The target is the DAPG hydrolase PhiG domain-containing protein from a Gammaproteobacteria bacterium, and the sequence here may be one domain of it. The binder is a nanobody, a single antibody domain that reaches its target mainly through three loops, CDR1 to CDR3. Residues are numbered sequentially along each chain.

Target sequence: MDLSKYKTPLSPLSASVTSSLSKEVVLMEFNDPSHSDEIVKLDILDGVYKDKKNSYFVKCTTLMQEVRPLMIDWWFAWHLPDSERYQLWHPLDHISSKLTQDRSNLNNDKERYIGINSYVEEYIGKKYSKLCISFLDPKEFGLGALDINTSTAICARVTDMETGVKIANLLHYVENNDIGSKMQSYFWLGNNLEHDNKLINSFLTYFSKIHFLKGLFINNKLAKDLLRHCYEEMNHLASFLPELYKDIGTSSNLDKSL

Starting nanobody: DVQLVESGGGLVQPGGSLRLSCAASGDLLSLPVVGWYRQAPGKQRELVATIDLLDTTDYADSVKGRFTISRDNAKNTVYLQMNSLRPEDTAVYYCNAIRASPERLFDQYWGQGTLVTVSS

A model of the two together, with the target as the first chain:
């Protein structure tokens, strides 16, 4: 499949986005991902928030002209197994994406990615990372059933592959509107550090009490770089996804309503 | 590089006691968390007890009230006092320690293990 038509330069950020990126970090307590049903109803301004425990919450809003929520489900079903497709999303920061399980034979887009681990290499600012993105059922974030014609939610847990530490959660909550869709992206950094090894969990509990040490890995700069990365990747995705979906969208089971 | 050397294992009758020692080659104060694991034949390794630099301790339910973890910073040694031993405590006991690392968040170290056999 030739994707060269969609390999376009990264879309420039608007002045309003640039203004959001220069805001100072706001000190605010925030709920964990299990309360996402309440969080998505709040009118939270875009930016970076930090609690008393040096955990971070990042809010990013993207208006996606002509993008329908089902196209977002398709995008995650379609791009995850392939590094070239992942690179379309962010031509500068995305390096590789692969799965250990091939679900490309399934006809349902949500079944192709929910419950799957995706192994990615990417930059957030200058930081190179190897991550495992574990896609979760929206119920784990406290979200109820979503009507595929009007909304969708991408829910995940992020594990740092170098340490095996679960370092973040993310949510992309998508609702249709008159011009396409509104995506509200939420990131929780360091609010619940976990590892499968119990002694390492004891260390993480101790480590979280030592705010200086936590700041070496989870800090204002990382959170701001994540906010920029999210604006860049989602604005860029919106610039090509409608045409990409039209040209190579899914089988008769998923695309008949188009 | 930190080396951990366990000692004090052996054969003991049910109801008896043993004291395990884990000697660290470096400064014990550089190891924010130290714990004891055990592995019985044919079973997964399980966490038994932990101690941190704040002397906060935690225990598996199966040993709570019978085992006590402690540390002696001057001797660079962590101890596991095992009382009221039962046949199901039979296992190889491993010392495990975590050191903070500015580059990798943490480093993990394991000892070679010491065998405890509880048998009449």
């Amino acid at each position: 499949m030739d994707l060269s038509k969609y390999k376009t330069p990264l879309s420039p950020l608007s002045a309003s986005v640039t203004s959001s990126l220069s805001k100072e970090v706001v000190l605010m307590e925030f709920n964990d991902p299990s309360h996402s049903d309440e969080i998505v109803k709040l009118d939270i301004l875009d930016g970076v928030y930090k609690d008393k425990k040096n955990s971070y919450f990042v809010k990013c809003t993207t208006l996606m002209q002509e993008v329908r929520p089902l196209m977002i489900d398709w995008w995650f079903a379609w791009h995850l197994p392939d590094s070239e497709r992942y690179q379309l999303w962010h031509p500068l920061d995305h390096i590789s994406s692969k799965l250990t399980q091939d679900r490309s034979n399934l006809n349902n887009d949500k079944e192709r990615y929910i419950g799957i681990n995706s192994y990615v290499e990417e930059y957030i600012g200058k930081k190179y990372s190897k991550l495992c993105i574990s896609f979760l059922d929206p119920k784990e974030f406290g979200l109820g059933a979503l009507d595929i014609n009007t909304s969708t939610a991408i829910c995940a847990r992020v594990t740092d592959m170098e340490t095996g530490v679960k370092i973040a959660n993310l949510l992309h909550y998508v609702e249709n509107n008159d011009i396409g869709s509104k995506m509200q992206s939420y990131f929780w950094l360091g609010n619940n550090l976990e590892h499968d090894n119990k002694l390492i969990n004891s260390f993480l509990t101790y480590f979280s009490k030592i705010h200086f040490l936590k700041g070496l890995f989870i800090n204002n700069k990382l959170a701001k770089d994540l906010l920029r990365h999210c604006y860049e990747e989602m604005n860029h995705l919106a610039s090509f996804l409608p045409e990409l979906y039209k040209d190579i969208g899914t089988s008769s089971n998923l695309d008949k309503s188009l | 590089d930190v080396q951990l050397v366990e000692s004090g294992g052996g054969l003991v009758q049910p109801g008896g006691s043993l004291r395990l020692s884990c000697a660290a080659s470096g400064d014990l104060l550089s190891l924010p968390v130290v714990g004891w694991y055990r592995q019985a034949p044919g079973k997964q390794r399980e966490l038994v007890a932990t101690i941190d630099l704040l002397d906060t301790t935690d225990y598996a339910d199966s040993v709570k009230g019978r085992f006590t973890i402690s540390r002696d910073n001057a001797k660079n040694t962590v101890y596991l006092q095992m009382n009221s031993l039962r046949p199901e405590d039979t296992a190889v006991y491993y010392c495990n320690a975590i050191r903070a690392s500015p580059e990798r968040l943490f480093d993990q170290y394991w000892g070679q293990g010491t065998l405890v056999t509880v048998s009449s």

All structures here are computed, and every binding outcome is inferred from them, not measured.

The site is largely greasy. Target helices present Leu199, Ile200, Phe203, Tyr206, Phe207 and Phe217, and a strand adds Val165. Polar groups lie around them, including Lys198, Ser202, and the loop residues Thr163 and Asn197. In the starting model, binder residues Leu105 and Phe106 in CDR3 cover much of the greasy surface, while framework Tyr37 hydrogen-bonds to Asn197 and to the backbone of Leu199. CDR1 and CDR2 add contacts with the helices.

Each round tests two mutations together on the parent, the best design so far. A pair predicted to bind better becomes the next parent; otherwise the parent stays.

### Round 1: Thr50→Gly and Ala100→Phe

The Thr50→Gly, Ala100→Phe variant's predicted binding to the target outperforms the parent's, so it becomes the new parent. In CDR2, Thr50 rests against target Leu199, and glycine leaves only a faint contact. In CDR3, Ala100 touches Phe203, whereas Phe100 reaches Phe207 and Leu213 in a shifted pose. The larger aromatic surface probably suits this greasy patch, though the pair doesn't isolate its effect.

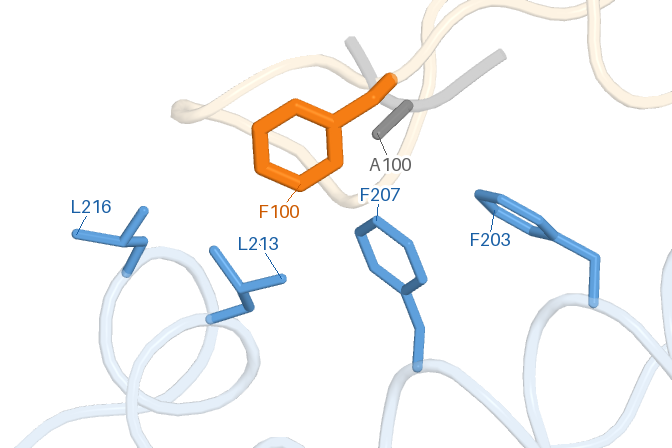
Ala100→Phe in close-up, with the old side chain gray, the new one orange, and target residues Phe203, Phe207, Leu213 and Leu216 blue. Only one of the repeated predictions is pictured each time, with dashes for its possible hydrogen bonds; only those that persist from model to model count as bonds in the text.

### Round 2: Ile51→Ala and Gln108→Ser

Put simply, Ile51→Ala with Gln108→Ser is predicted to make this binder stick to the target less tightly, and the parent stays. Ile51, in CDR2, only grazes Leu199, and so does alanine. At the end of CDR3, the Gln108 side chain hydrogen-bonds to the backbone of target Glu162; Ser108 has only slight contact with Glu162 and Thr163. Serine's shorter side chain may be why that bond is lost.

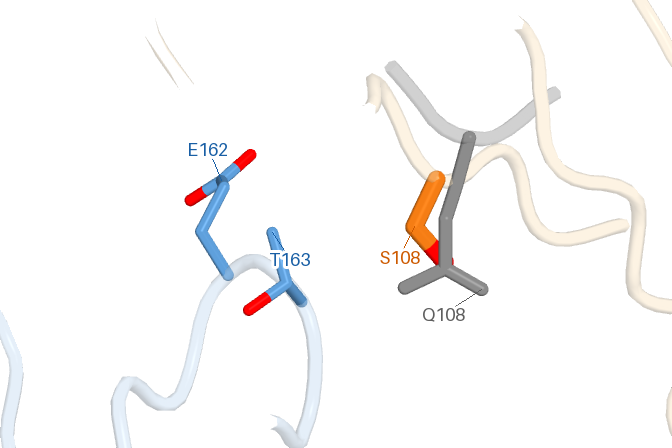
Gln108→Ser beside target residues Glu162 and Thr163.

### Round 3: Ile51→Tyr and Phe106→Leu

With the parent as the baseline, Ile51→Tyr plus Phe106→Leu lowers predicted affinity for the target, and the parent is kept. Tyr51 touches Leu199 as lightly as Ile51 did. In CDR3, Phe106 spans Thr163, Val165, Ile200, Phe203 and Leu204, but Leu106 keeps only the first two. The smaller, non-aromatic side chain plausibly covers less of the pocket. Leu105 gains Leu204, and Gln108 now bonds to the backbone of Thr163, yet the prediction still falls.

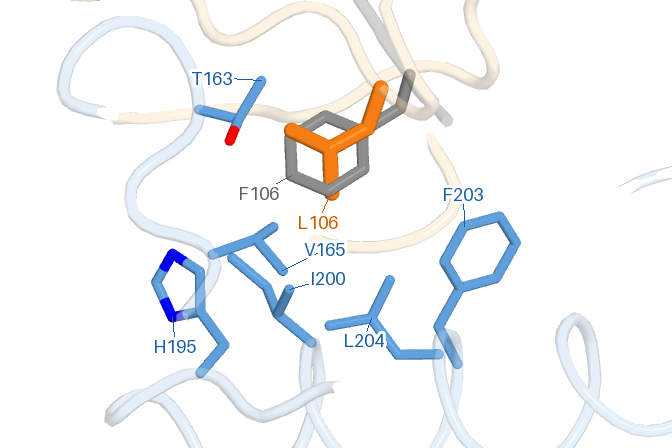
Phe106→Leu among target residues Thr163, Val165, His195, Ile200, Phe203 and Leu204.

### Round 4: Ile51→Phe and Asp58→Thr

Following Ile51→Phe and Asp58→Thr, binding to the target is predicted to be reduced, so the parent remains. Both positions are in CDR2. Phe51 still just brushes Leu199. Asp58 sits against Lys198 and Leu199, while Thr58 has no lasting contact. Losing a negative charge near a lysine may matter. Leu53 picks up Phe203 and Tyr206, but Val33 loses Ile200 and Thr56 loses Leu199.

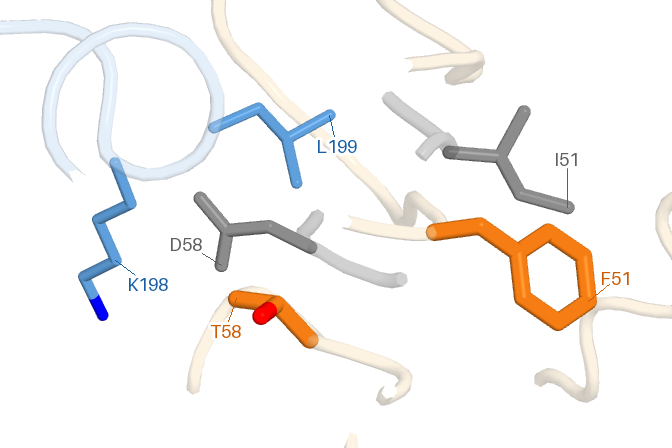
Asp58→Thr and Ile51→Phe near target residues Lys198 and Leu199.

### Round 5: Pro32→Ile and Phe100→Leu

After Pro32→Ile with Phe100→Leu, the binder is predicted to hold on to the target far more loosely than the parent does, and the parent is unchanged. In the parent, Pro32 of CDR1 meets Phe203, and Phe100 of CDR3 meets Phe207 and Leu213. The variant has no reliable predicted placement, so its contacts can't explain the drop or say which mutation matters more.

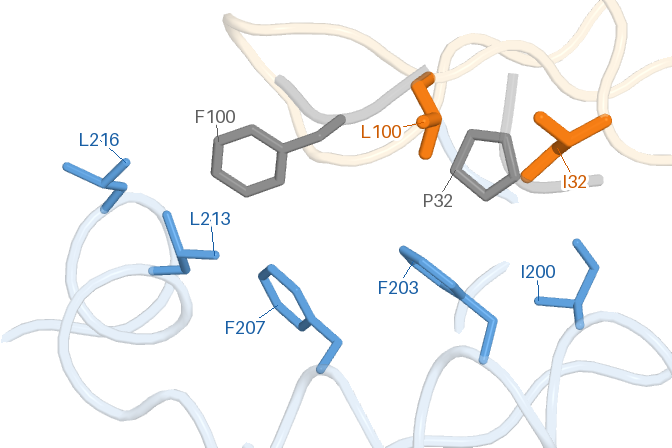
Phe100→Leu and Pro32→Ile with target residues Ile200, Phe203, Phe207, Leu213 and Leu216.

### Round 6: Glu103→Asp and Phe106→Val

The verdict on Glu103→Asp with Phe106→Val is reduced predicted binding, and the parent stays. Both are CDR3 changes. Glu103 grazes Phe217, and Asp103 grazes Leu216 instead. The larger change is at 106, where valine keeps Thr163 but loses Val165, Ile200, Phe203 and Leu204. Its small side chain probably can't cover the same surface. Tyr37 also loses its hydrogen bond to Asn197.

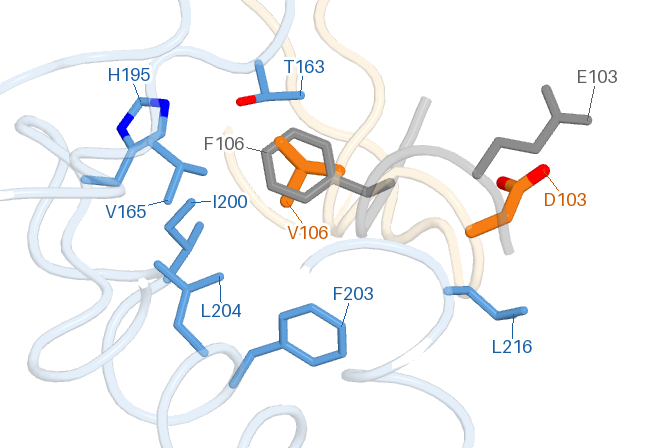
Phe106→Val and Glu103→Asp with target residues including Thr163, Val165, Ile200, Phe203 and Leu216.

### Round 7: Ile98→Pro and Arg104→Gly

The Ile98→Pro, Arg104→Gly variant's predicted binding to the target falls far below the parent's, which is retained. In the parent's CDR3, Ile98 contacts Ile200 and Phe203, and Arg104 forms a salt bridge with target Glu162. Glycine has no charge to offer Glu162, a likely cost. The variant can't be placed with confidence, however, so the share due to proline remains open.

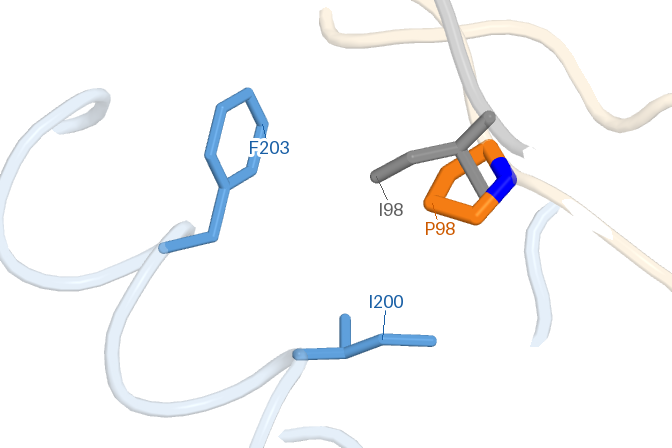
Ile98→Pro beside target residues Ile200 and Phe203.

### Round 8: Leu105→Asp and Phe106→Tyr

Put simply, Leu105→Asp with Phe106→Tyr is predicted to make this binder stick to the target far less tightly, and the parent carries on. Leu105 lies against Val165, Leu193 and Phe217, next to Phe106 in its own greasy pocket. A negative charge at 105 is probably a poor match for those neighbors. No dependable pose exists for the variant, and tyrosine's contribution can't be separated.

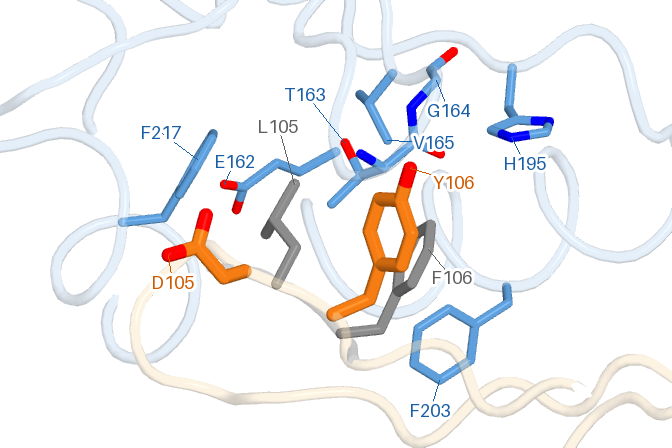
Phe106→Tyr and Leu105→Asp, with the variant laid onto the earlier design's pose, near target residues including Thr163, Val165, Phe203 and Phe217.

### Round 9: Val33→Phe and Leu105→Trp

With the parent as the baseline, Val33→Phe plus Leu105→Trp lowers predicted affinity for the target by a wide margin, and the parent stands. Val33 in CDR1 contacts Leu199 and Ile200; Leu105 contacts Val165, Leu193 and Phe217. Both replacements are greasy but much larger, so crowding is a reasonable suspicion. Without a trustworthy pose, it can't be confirmed or assigned to either position.

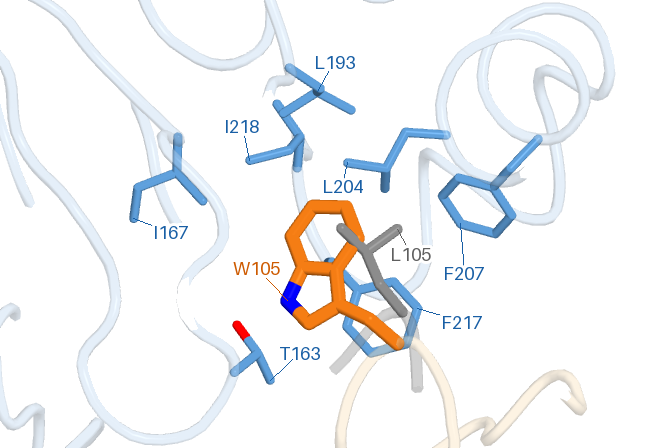
Leu105→Trp with target residues including Thr163, Leu193, Leu204, Phe207 and Phe217.

### Round 10: Phe100→Leu and Leu105→Met

Following Phe100→Leu and Leu105→Met, binding to the target is predicted to be essentially unaltered, and the parent is kept. Leu100 holds Phe207 but gives up Leu213. Met105 keeps Val165 and Phe217, and trades Leu193 for Phe207. Both new side chains remain greasy, which may explain the even result. Leu100 also appeared in Round 5's failed pair, so it isn't ruinous in every setting.

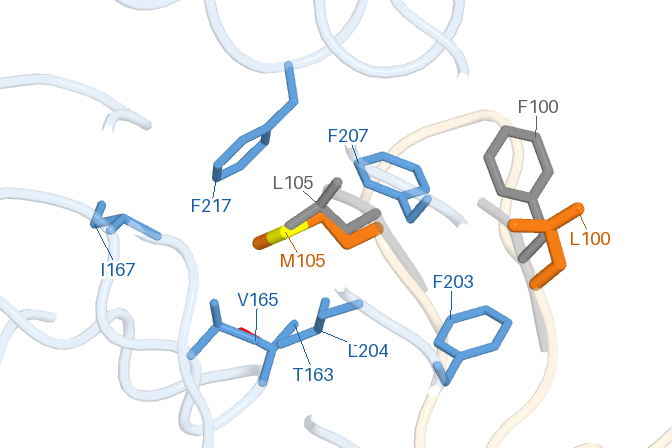
Leu105→Met and Phe100→Leu with target residues including Val165, Phe203, Phe207 and Phe217.

### Round 11: Ile98→Tyr and Phe106→Ile

After Ile98→Tyr with Phe106→Ile, the binder is predicted to hold on to the target more loosely than the parent does, so the parent stays. Tyr98 gains a hydrogen bond to His195 and keeps Ile200, but loses Phe203. Ile106 retains Thr163, Val165 and Phe203, but not Ile200 or Leu204. The new polar contact apparently doesn't repay the losses, which include Tyr37's bond to Asn197.

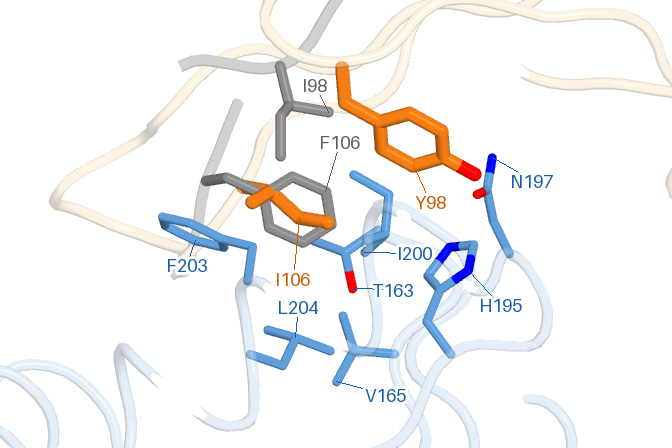
Phe106→Ile and Ile98→Tyr with target residues including Val165, His195, Asn197, Ile200 and Phe203.

### Round 12: Pro32→Trp and Asp52→Glu

The verdict on Pro32→Trp with Asp52→Glu is improved predicted binding, and this variant becomes the parent. In CDR1, Pro32 touches only Phe203, whereas Trp32 reaches Phe203, Tyr206, Phe207, Ile210 and Leu213. In CDR2, Asp52 grazes Leu199, and the longer Glu52 rests against Tyr206. Tryptophan's broad aromatic surface is the likelier main contributor, but the mutations arrive together and the pose shifts.

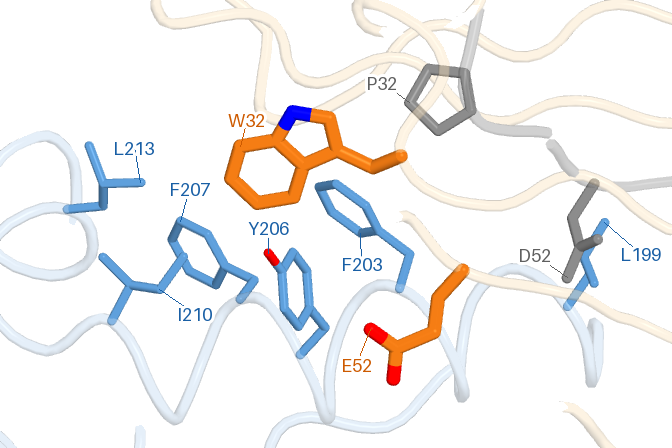
Pro32→Trp and Asp52→Glu with target residues Leu199, Phe203, Tyr206, Phe207, Ile210 and Leu213.

### Round 13: Gly50→Thr and Ala97→Gly

The Gly50→Thr, Ala97→Gly variant's predicted binding to the target outperforms the parent's, so it takes over as parent. Thr50 restores the starting residue in CDR2 and its fuller contact with Leu199. In CDR3, Ala97 has no lasting contact, and Gly97 just grazes Leu199. The added contact at 50 may help, but both Gly50 and Thr50 have now arrived in improving pairs, so neither is clearly superior.

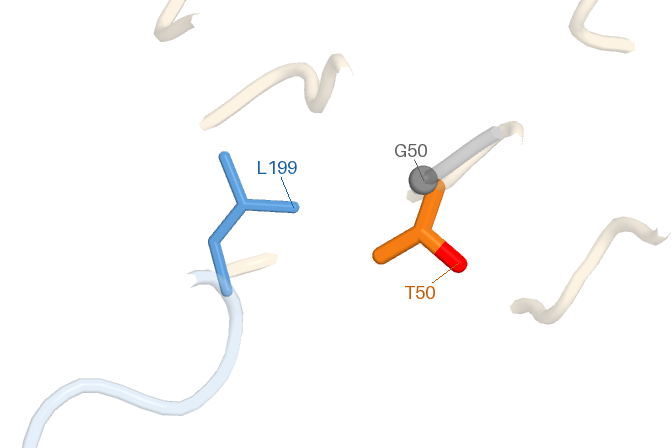
Gly50→Thr beside target residue Leu199.

### Round 14: Gly97→Phe and Pro102→Val

Put simply, Gly97→Phe with Pro102→Val is predicted to make this binder stick to the target far less tightly, and the parent is retained. Both sit in CDR3. Phe97 finds no stable target contact despite its size, and neighboring Ile98 loses Ile200. Pro102 grazes Leu216 and Phe217; Val102 grazes only Phe217. A bulky ring may disturb the loop at 97, though these modest contact changes don't fully explain so large a drop.

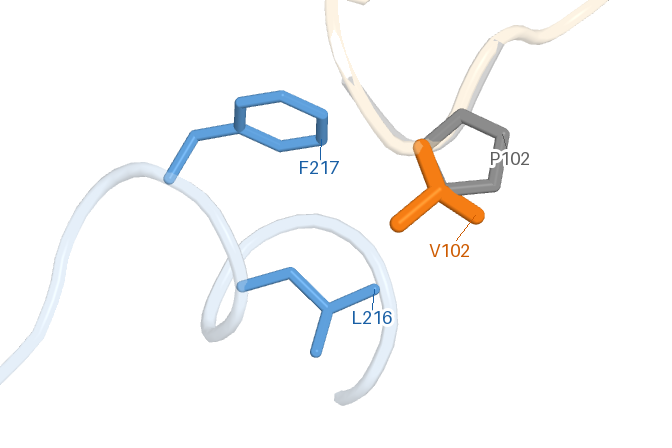
Pro102→Val near target residues Leu216 and Phe217.

### Round 15: Trp32→Pro and Pro102→Leu

With the parent as the baseline, Trp32→Pro plus Pro102→Leu lowers predicted affinity for the target greatly, and the parent stays. Pro32 keeps Phe203 and Tyr206 but loses Phe207, Ile210 and Leu213, consistent with its smaller, non-aromatic side chain. Leu102 grazes Leu216 and Phe217 just as Pro102 did. Ile98 also loses Ile200. The pair still leaves some doubt about how much is due to position 32.

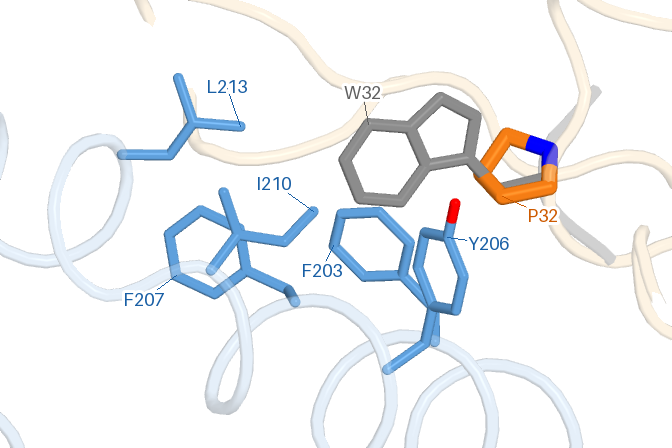
Trp32→Pro with target residues Phe203, Tyr206, Phe207, Ile210 and Leu213.

### Round 16: Gly35→Ile and Phe100→Met

Following Gly35→Ile and Phe100→Met, binding to the target is predicted to be greatly reduced, and the parent remains. Gly35, in CDR1, lightly touches Leu199. Phe100 now contacts Phe203, Phe207, Leu213 and Phe217. Adding bulk at 35 may cause crowding, and methionine gives up the aromatic ring at 100. No confident placement is available to tell these possibilities apart.

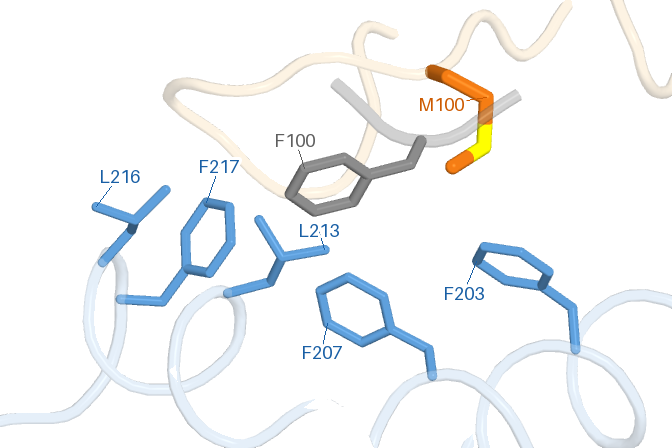
Phe100→Met with target residues Phe203, Phe207, Leu213, Leu216 and Phe217.

### The final design

The best design is the parent from Round 13. It differs from the start by Pro32→Trp, Asp52→Glu, Ala97→Gly and Ala100→Phe, and is predicted to bind far better.

Final nanobody: DVQLVESGGGLVQPGGSLRLSCAASGDLLSLWVVGWYRQAPGKQRELVATIELLDTTDYADSVKGRFTISRDNAKNTVYLQMNSLRPEDTAVYYCNGIRFSPERLFDQYWGQGTLVTVSS

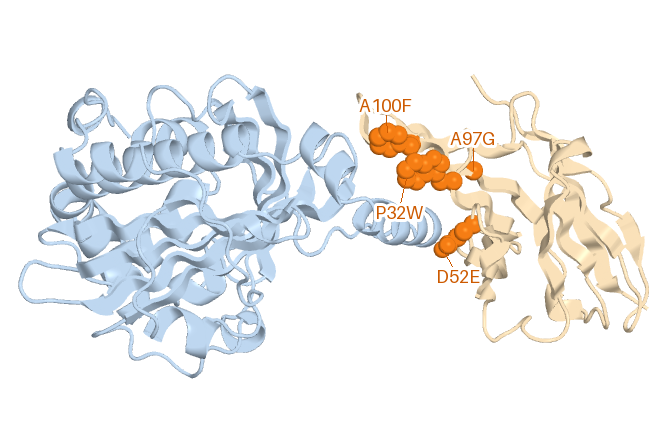
The whole final complex, with the target pale blue, the binder pale orange, and side chains that differ from the start shown as orange spheres.

### What this target wants from a binder

The predictions favor broad, greasy contact with the target's helices. At binder position 32, they favor a large aromatic: tryptophan arrives in an improving pair, and returning to proline accompanies a large loss. At 100, phenylalanine fits well, and leucine is tolerated alongside Met105.

Position 106 favors phenylalanine. Leucine, valine, isoleucine and tyrosine all appear in weaker pairs, and the first three lose contacts. Position 105 favors a flexible, medium-sized greasy side chain such as leucine or methionine; the pairs containing aspartate or tryptophan fare far worse. Ile98 also looks worth keeping, since neither proline nor tyrosine appears in a successful pair.

Around this core, polar partners deserve care: Tyr37 with Asn197, Arg104 with Glu162, Gln108 with the nearby backbone, and Asp58 beside Lys198. At 50, glycine and threonine both remain plausible.

The predictions advise against charge in the greasy center, and caution against added bulk at 33, 35 and 97 or replacing Pro102. Because every round changes two residues, these are well-supported leads at best, and single mutations would test them more cleanly.